Nanobody mutations against a DUF2267 protein

Target, a DUF2267 domain-containing protein from Desulfocurvibacter africanus: MSKISPFEQALINSMDWMREVQEELDLDEQNTYECLRAVLQALRDRLPVAEAATLGGKLPMVVRGIFYGGWTPARSVDVSGEDFLGDVANMLQNADGLEADPEQVARSVLRVLGRRLPKPDLDLIAEASPAMIRELLAA

Starting binder, a 117-residue nanobody: QVQLQESGGGLVQPGGSLRLSCAASGFTISSHIMRWYRQAPGEEREFVAFILSSTGYTNYADSVKGRFTISRDNGKNTLYLQMNSLKPEDTAVYFCVANLGVTTLSWGQGTQVTVSS

Modelled complex:
Amino acid sequence: MSKISPFEQALINSMDWMREVQEELDLDEQNTYECLRAVLQALRDRLPVAEAATLGGKLPMVVRGIFYGGWTPARSVDVSGEDFLGDVANMLQNADGLEADPEQVARSVLRVLGRRLPKPDLDLIAEASPAMIRELLAA
Amino acid sequence: QVQLQESGGGLVQPGGSLRLSCAASGFTISSHIMRWYRQAPGEEREFVAFILSSTGYTNYADSVKGRFTISRDNGKNTLYLQMNSLKPEDTAVYFCVANLGVTTLSWGQGTQVTVSS
């Protein structure tokens, strides 16, 4: 007999993802959440809308909610200035008490993403991504 | 052994300028995100600026934006903070900080900056 509600299962699936990121980063849960959010949202903002929506559909439900949080699709793709790591760094700096290295954070989150996505989906995201992100995904 | 040694602090009048230096040893500053923090008496340490290792991207706390510039000289393994248009509220001990791991930080000893007439 099933004892796990859909809400409990959604949480379990997302916690498995977050735990893997947490092990990569060796951080507590709150700081892991901030790192995951920073990287996923910075990646989202640098993908075309269709590819971002496709990626979101491959994420566990709670992680998907993080990924879509505060998103302004279509008109916000072109982030002027530099670079993905700058956005990650700014978001991490704004998180209370978190002085994390944005490149190491991005590498860890993207490595977990690469392990959890089927190869065709990972290839689609890499091809749609700016060179910096593509290089980080290839590791 | 990793060490960070700040210098260049001192007493300056409002509107003046100072340049802080942070000499690093035991690691290469171009390979790590470097930051400046400051702490006024009786307050928590507060973020001032960072410079990324890979791209050189910089950003600043709103309170210093347009007045302070973080930079580095990789040949001298030295981080800088150019502080212009100084105000009394900039009075603090300024710390050089390096991310040696994901969240492992090395802090300098700090250098005092005092802005008063």
């Amino acid at each position: 007999m099933s004892k796990i509600s859909p809400f409990e299962q959604a949480l379990i699936n997302s916690m498995d993802w977050m735990r893997e990121v947490q092990e990569e980063l060796d951080l507590d849960e709150q700081n892991t959440y901030e790192c995951l959010r920073a990287v996923l949202q910075a990646l989202r903002d640098r993908l075309p809308v269709a590819e971002a929506a496709t990626l979101g559909g491959k994420l566990p439900m709670v992680v998907r909610g993080i990924f879509y949080g505060g998103w302004t699709p279509a008109r916000s793709v072109d982030v002027s200035g530099e670079d993905f790591l700058g956005d990650v760094a700014n978001m991490l700096q704004n998180a209370d008490g978190l002085e994390a290295d944005p490149e190491q954070v991005a590498r860890s989150v993207l490595r977990v993403l690469g392990r959890r996505l089927p190869k065709p989906d990972l290839d689609l995201i890499a091809e749609a991504s700016p060179a910096m992100i593509r290089e980080l995904l290839a590791a | 052994q990793v060490q960070l040694q700040e210098s260049g602090g001192g007493l300056v009048q409002p509107g003046g300028s100072l340049r802080l230096s942070c000499a690093a040893s035991g690691f290469t500053i171009s390979s790590h995100i470097m930051r400046w923090y400051r702490q006024a008496p009786g307050e928590e340490r507060e973020f001032v600026a960072f410079i990324l290792s890979s791209t050189g991207y910089t950003n600043y706390a709103d309170s210093v934006k347009g007045r302070f510039t973080i930079s580095r000289d990789n040949g001298k393994n030295t981080l800088y903070l150019q502080m212009n248009s100084l105000k009394p509220e900039d009075t603090a001990v300024y710390f050089c900080v390096a991310n040696l791991g994901v969240t492992t930080l090395s802090w300098g000893q700090g250098t005092q900056v005092t802005v008063s007439s």

Numbering runs sequentially along each chain, without an antibody scheme. The site comprises the target's helical residues around Leu85, Ala89, Asn90 and Gln93, an acidic stretch from Glu99 to Gln104, and nearby Leu25 and Leu27. All structures and binding effects here are computed, and however believable, none has been measured. Each variant is compared with the working design, the best so far.

1. Problem: My colleague expects Asn99Leu to bind more poorly than the starting design. Do the predictions agree? Solution: Yes, far more poorly. In CDR3, binder Asn99 hydrogen-bonds to the backbone of target Glu99 and rests against target Asp101. Leucine's side chain cannot make that bond, which may matter in this background, and no reliable complex emerges. The starting design stays.

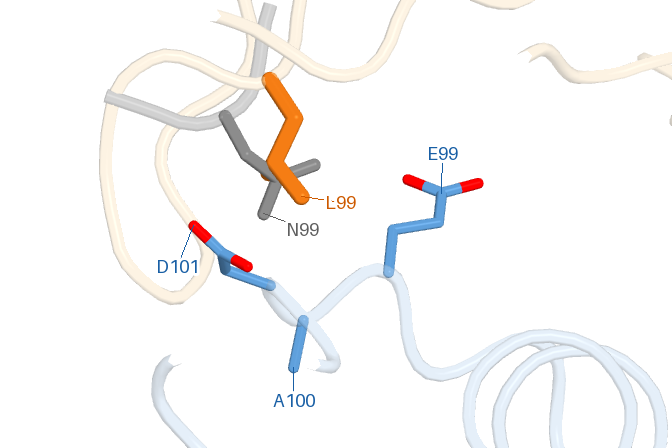
Asn99Leu beside target Glu99, Ala100 and Asp101, with the old side chain gray, the new one orange and target residues blue. The close-ups each come from a single predicted structure, whose polar contacts are dashed; the description keeps to bonds found in a majority of the models.

2. Problem: Is the Arg35Phe variant predicted to be worse at binding than the working design? Solution: Yes, much worse. Binder Arg35, in CDR1, hydrogen-bonds to the target's Gln93 and Ala100 backbone and lies against its Glu99. The variant has no dependable placement. A rigid, nonpolar ring probably suits these polar, acidic surroundings less than a flexible cation, and Arg35 stays.

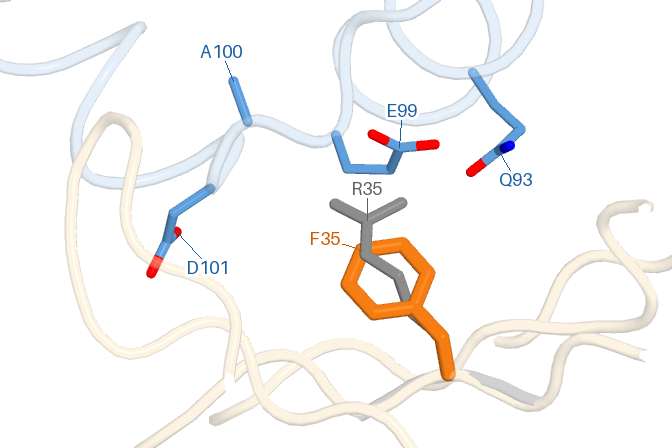
Arg35Phe, overlaid on the earlier design's pose, with target Gln93, Glu99, Ala100 and Asp101.

3. Problem: Is predicted binding lower or higher after Phe50Leu/Leu52Asp/Val102Ile? Solution: Far lower, with no trustworthy pose. In CDR2, binder Phe50 covers target Ala89, and binder Leu52 meets target Leu85 and Pro102. Binder Val102, in CDR3, touches target Leu25 and Gln104. Putting aspartate against a nonpolar patch is a plausible cause, but the mutations are not separated, and all are dropped.

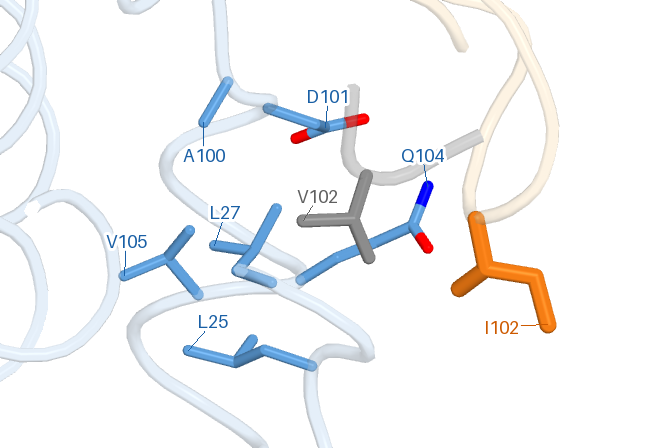
Val102Ile, overlaid on the earlier design's pose, with target Leu25, Leu27, Asp101, Gln104 and Val105.

4. Problem: What is the predicted binding consequence of Ile33Trp/Phe50Lys/Tyr57Pro? Solution: Decline, and a steep one. Binder Ile33, in CDR1, sits against target Asp101 and Pro102, while binder Tyr57, in CDR2, covers target Gly86 and hydrogen-bonds to target Asn90. The variant finds no convincing pose. Tryptophan may crowd the interface, lysine brings charge to target Ala89, and proline loses the hydroxyl and constrains the backbone. Any could contribute, and none is kept.

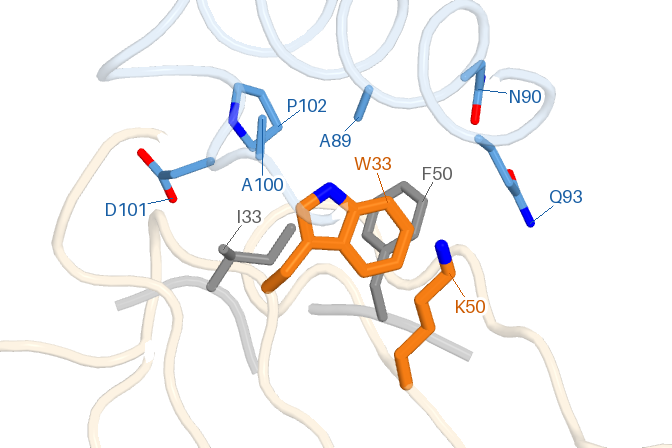
Ile33Trp and Phe50Lys with target Ala89, Asn90, Gln93, Asp101 and Pro102.

5. Problem: Is my colleague justified in expecting Leu52Ile to bind more poorly than the working design? Solution: No, it is predicted to bind more strongly. Binder Leu52 touches target Leu85 and Pro102, whereas isoleucine here touches only Leu85. Binder Phe50 now reaches target Asn90, and binder Tyr57 trades its bond to that residue for packing on target Asp83. Binder Ile33 leaves target Asp101. These mixed changes give no clear explanation, though branching nearer the backbone may seat CDR2 better while keeping it hydrophobic. This becomes the working design.

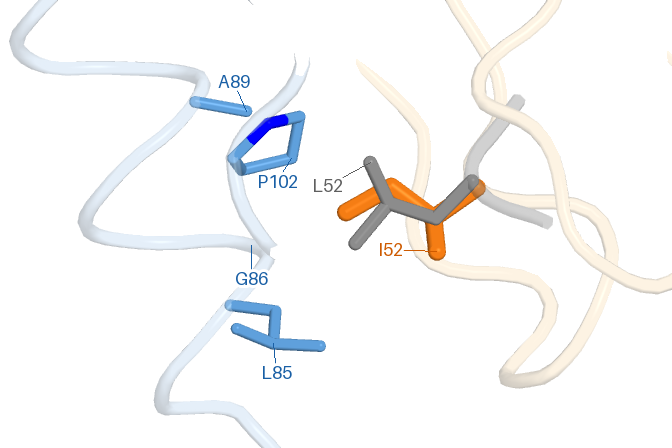
Leu52Ile with target Leu85, Gly86, Ala89 and Pro102.

6. Problem: Is Thr28Ala/Ile33Tyr/Val102Ile modelled as a worse binder than the working design? Solution: No, it is better. Where binder Ile33 touches only target Pro102, tyrosine also spans target Ala89 and Asp101. Binder Ile102 keeps valine's Gln104 contact and backbone hydrogen bond to Asp101 on the target, and adds its Leu25 and Val105. Binder position 28, in CDR1, makes no lasting contact either way. Binder Ser54 gains a hydrogen bond to target Glu103, while binder Arg35 loses its contacts. Broader packing may outweigh that loss, though no single mutation can be credited. All three carry forward.

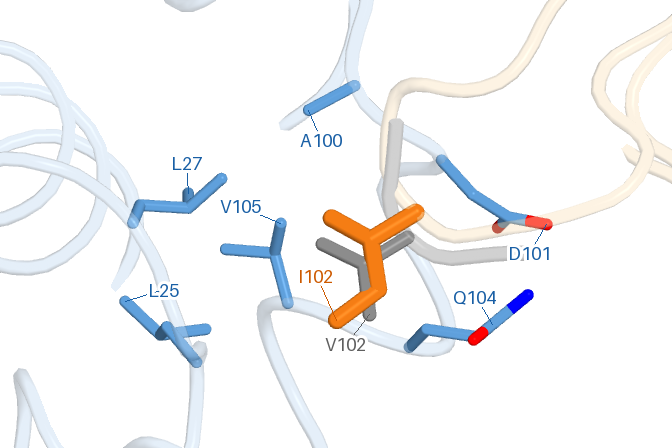
Val102Ile with target Leu25, Leu27, Asp101, Gln104 and Val105.

7. Problem: Does Tyr33Ile/Ser54Gly/Asn59Gly lower or raise predicted binding? Solution: It lowers it. Binder Ile33 keeps target Asp101 and Pro102 but gives up target Ala89. In CDR2, the glycines remove the hydrogen bonds from binder Ser54 to target Glu103 and from binder Asn59 to target Asn90. Binder Arg35 recovers its contacts, apparently too little to offset these losses and the added flexibility. The working design stands.

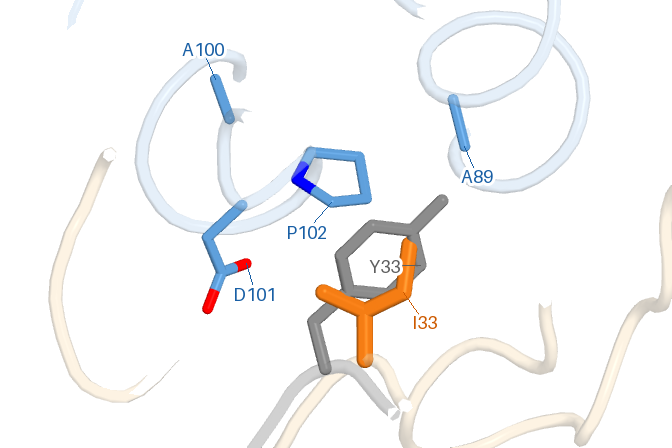
Tyr33Ile with target Ala89, Ala100, Asp101 and Pro102.

8. Problem: What verdict describes the predicted effect of Ser53Gly/Asn99Leu/Leu100Phe on binding? Solution: Improvement. Binder Leu99 gives up asparagine's backbone bond to target Glu99 and only grazes that loop. Binder Gly53, in CDR2, loses serine's faint touch on target Glu103, and binder position 100, in CDR3, has no persistent contact before or after. Elsewhere, the binder's Tyr33, Arg35 and Tyr37 gain contacts with the target's Ala100, Gln93 and Glu99, respectively. Binder Phe50 leaves target Asn90, and binder Ile102 leaves target Gln104. The benefit may be indirect, through loop shape. Since Asn99Leu alone fares badly in variant 1, its effect seems to depend on the surrounding sequence. All three mutations join the working design.

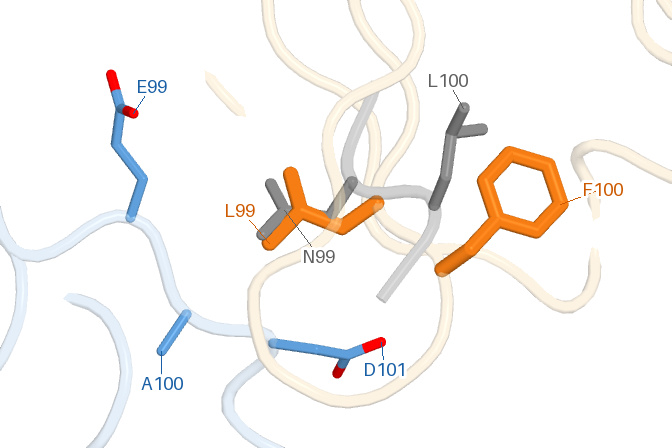
Asn99Leu and Leu100Phe with target Glu99, Ala100 and Asp101.

9. Problem: My colleague thinks Gly101Ser weakens binding relative to the working design. What do the predictions say? Solution: They side with your colleague. Glycine and serine at this binder CDR3 position both just brush target Asp101 and Gln104, and binder Ile102 even regains target Gln104. The contacts do not explain the decline. The loop may need a backbone shape that glycine adopts more easily, and Gly101 stays.

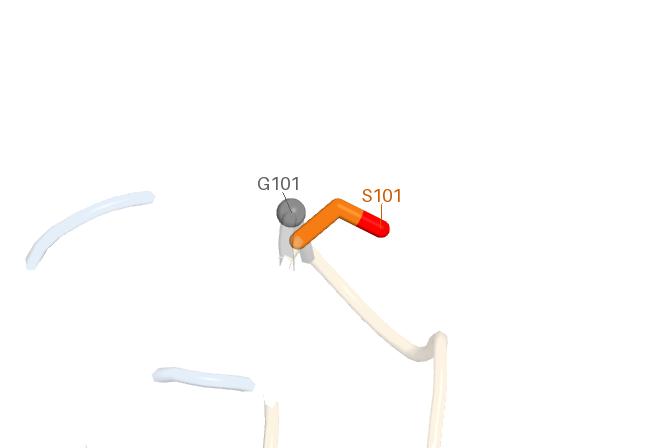
Gly101Ser, with no target residue near enough to be drawn.

10. Problem: Is Tyr57Met/Ile102Leu/Leu105His expected to bind worse than the working design? Solution: Yes, far worse. Binder Met57 touches target Asp83 in place of tyrosine's Gly86 packing and Asn90 hydrogen bond. Binder Leu102 keeps isoleucine's contacts and adds target Leu27, Gln104 and Val105. In CDR3, binder His105 lies against target Glu99 as leucine does, and adds a hydrogen bond. Binder Phe50 and Asn59 also pack against target Asn90. Losing the tyrosine ring may be costly, but the contacts leave so large a drop unexplained. The variant is set aside.

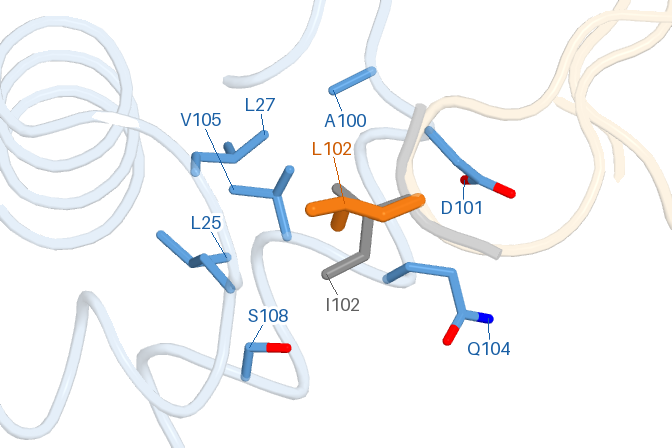
Ile102Leu with target Leu25, Leu27, Asp101, Gln104 and Val105.

11. Problem: Is modelled binding lower or higher with Tyr33Leu/Ile102Val/Leu105Ala? Solution: Much lower, and the complex cannot be placed with confidence. Each binder side chain shrinks: Tyr33 over target Ala100, Asp101 and Pro102, Ile102 beside target Leu25, and Leu105 against target Glu99. Their combined loss of packing is a likely cause, although valine serves at binder position 102 in the starting design. Nothing carries forward.

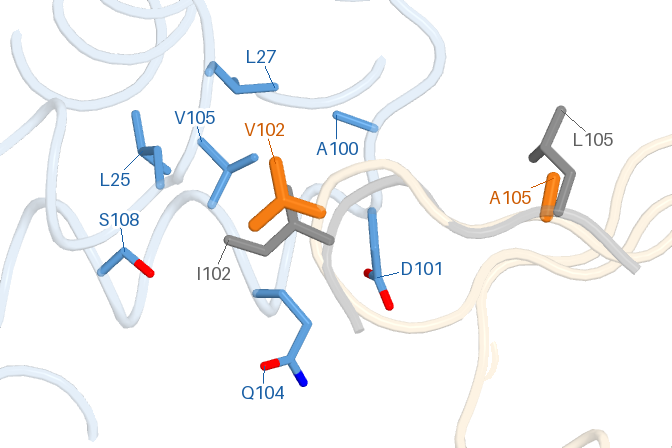
Ile102Val and Leu105Ala with target Leu25, Leu27, Asp101, Gln104 and Val105.

12. Problem: Sum up the predicted binding consequence of Tyr33Arg. Solution: Decline, by a wide margin. Binder Tyr33 lies across target Ala100, Asp101 and Pro102, and with arginine no credible pose is found. Although a cation could pair with the aspartate, the flanking alanine and proline probably favor uncharged packing. Tyrosine stays.

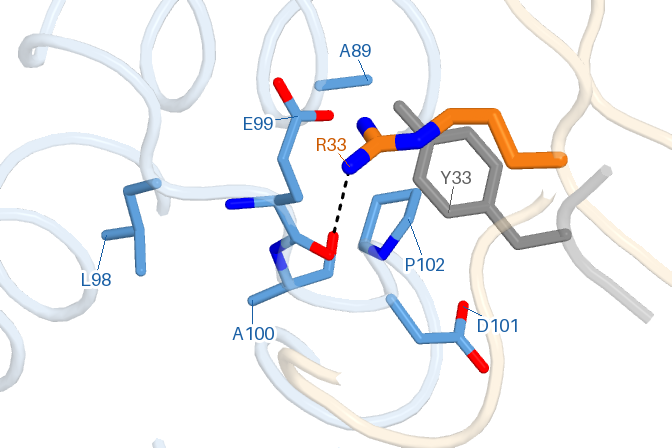
Tyr33Arg with target Ala89, Glu99, Ala100, Asp101 and Pro102.

13. Problem: Would you share my colleague's view that Tyr33Leu/Ile102Ala/Thr103Leu binds more poorly than the working design? Solution: Yes, it is predicted to bind far more poorly, and its placement is uncertain. The binder loses the ring over target Pro102 and most of the side chain facing target Leu25. Binder Thr103, which fits against target Leu27 and Ala100 from CDR3, becomes bulkier. Gaps and crowding could both contribute. Tyr33Leu also appears in variant 11 but is never tested alone. The working design is unchanged.

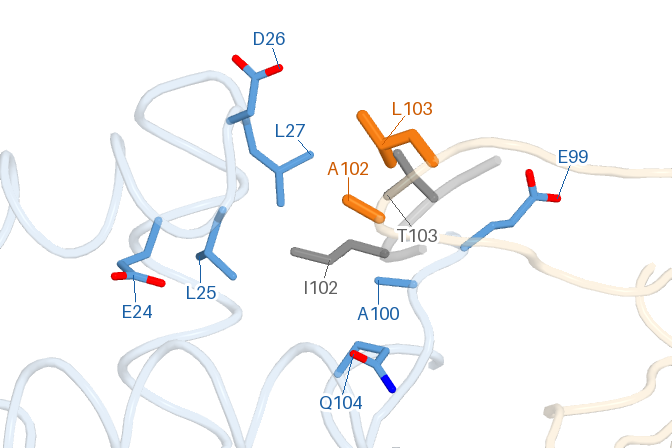
Ile102Ala and Thr103Leu, overlaid on the earlier design's pose, with target Glu24, Leu25, Leu27, Ala100 and Gln104.

14. Problem: Is the Tyr33Asp variant a worse predicted binder than the working design? Solution: Yes, greatly so, with no reliable pose. Aspartate removes the binder's ring from target Ala100, Asp101 and Pro102 and may be repelled by that Asp101. As arginine also fares badly, lost packing and the cost of burying either charge are the likelier shared explanation. Tyr33 is retained.

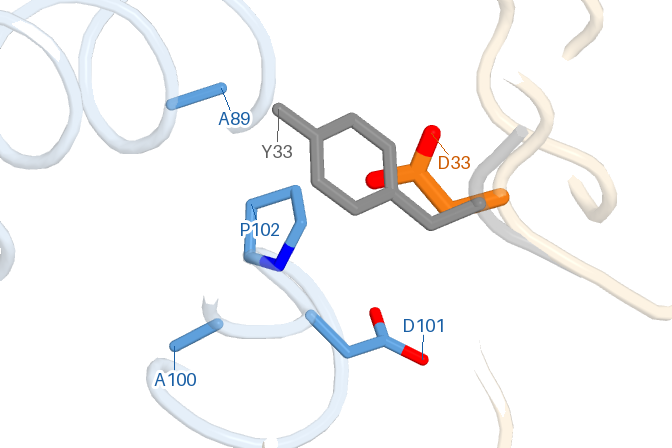
Tyr33Asp with target Ala89, Ala100, Asp101 and Pro102.

15. Problem: Does predicted binding fall or rise after Leu99Ile/Gly101Asp/Ile102Phe? Solution: It falls. Binder Ile99 packs against target Asp101, which leucine only skims. Binder Phe102 keeps the target Leu25 contact and the backbone bond, and adds target Gln104. Binder Asp101 barely reaches that Gln104 and loses glycine's light touch on target Asp101. The added packing does not explain a decline. Replacing glycine may be unfavorable, as in variant 9, particularly with an acid near an acidic surface. These mutations are dropped.

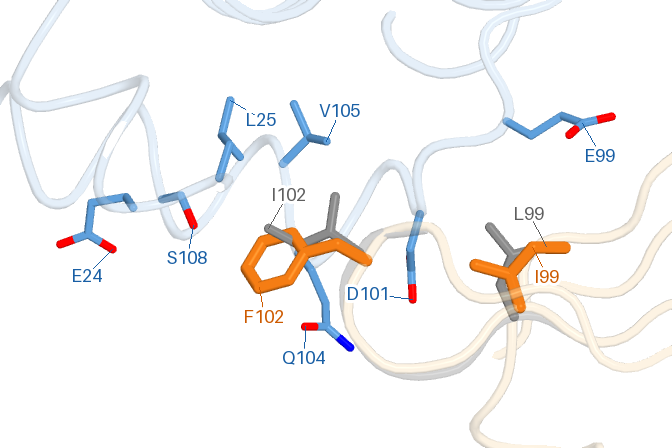
Ile102Phe and Leu99Ile with target Leu25, Glu99, Asp101, Gln104 and Val105.

16. Problem: Which verdict fits the predicted binding effect of Ile52Glu/Gly101Pro/Ile102Leu? Solution: Decline, a large one, with no dependable complex. Binder Ile52 sits against target Leu85 and Pro102 in the working design, so glutamate would bring charge to a nonpolar patch. Proline may distort CDR3 just where binder Ile102 bonds to the backbone of target Asp101, while leucine there keeps a hydrophobic group for target Leu25. The effects cannot be separated, and none of the mutations is kept.

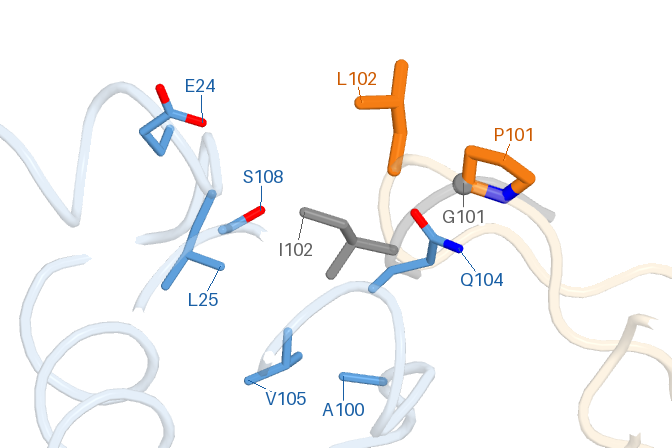
Ile102Leu and Gly101Pro, overlaid on the earlier design's pose, with target Glu24, Leu25, Ala100, Gln104 and Val105.

The best design overall is variant 8, carrying Thr28Ala/Ile33Tyr/Leu52Ile/Ser53Gly/Asn99Leu/Leu100Phe/Val102Ile. It is predicted to bind far better than the starting design, with a confidently modelled interface.

Final binder: QVQLQESGGGLVQPGGSLRLSCAASGFAISSHYMRWYRQAPGEEREFVAFIIGSTGYTNYADSVKGRFTISRDNGKNTLYLQMNSLKPEDTAVYFCVALFGITTLSWGQGTQVTVSS

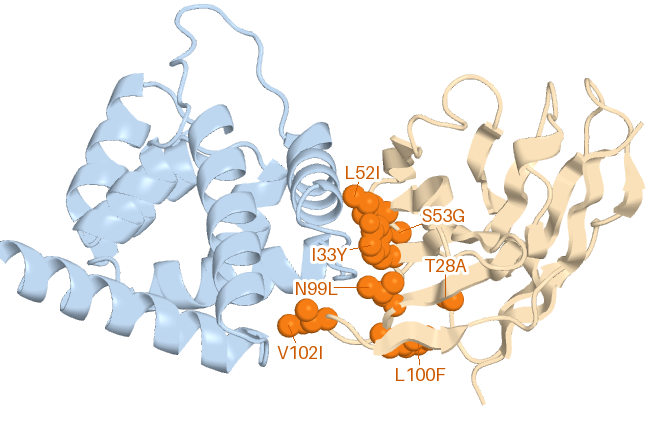
The whole final complex, with the target pale blue, the binder pale orange and side chains that differ from the start as orange spheres.

Against this target, the predictions favor uncharged packing around its Pro102. That means tyrosine at binder position 33, isoleucine at 52 against target Leu85, and Phe50 over target Ala89. Polar partners surround this patch: binder Arg35 bonds to target Gln93, binder Tyr37 to target Glu99, binder Ser54 to target Glu103, and binder Tyr57 and Asn59 to target Asn90. Binder Phe47 and Thr55 add packing on target Gln93 and Met132.

In CDR3, the favored binder has glycine at 101 and a medium hydrophobic residue at 102, which meets target Leu25 and bonds through its backbone to target Asp101. Binder Thr103 fits against target Leu27 and Ala100, and binder Leu105 against target Glu99.

Single mutations argue against charge at binder position 33, phenylalanine at 35 and serine at 101. Combined mutations suggest, less firmly, avoiding acids at 52, replacing the rings at 50 and 57, and shrinking several packing residues at once. Position 99 needs judging in context, and extra contacts alone do not ensure better predicted binding.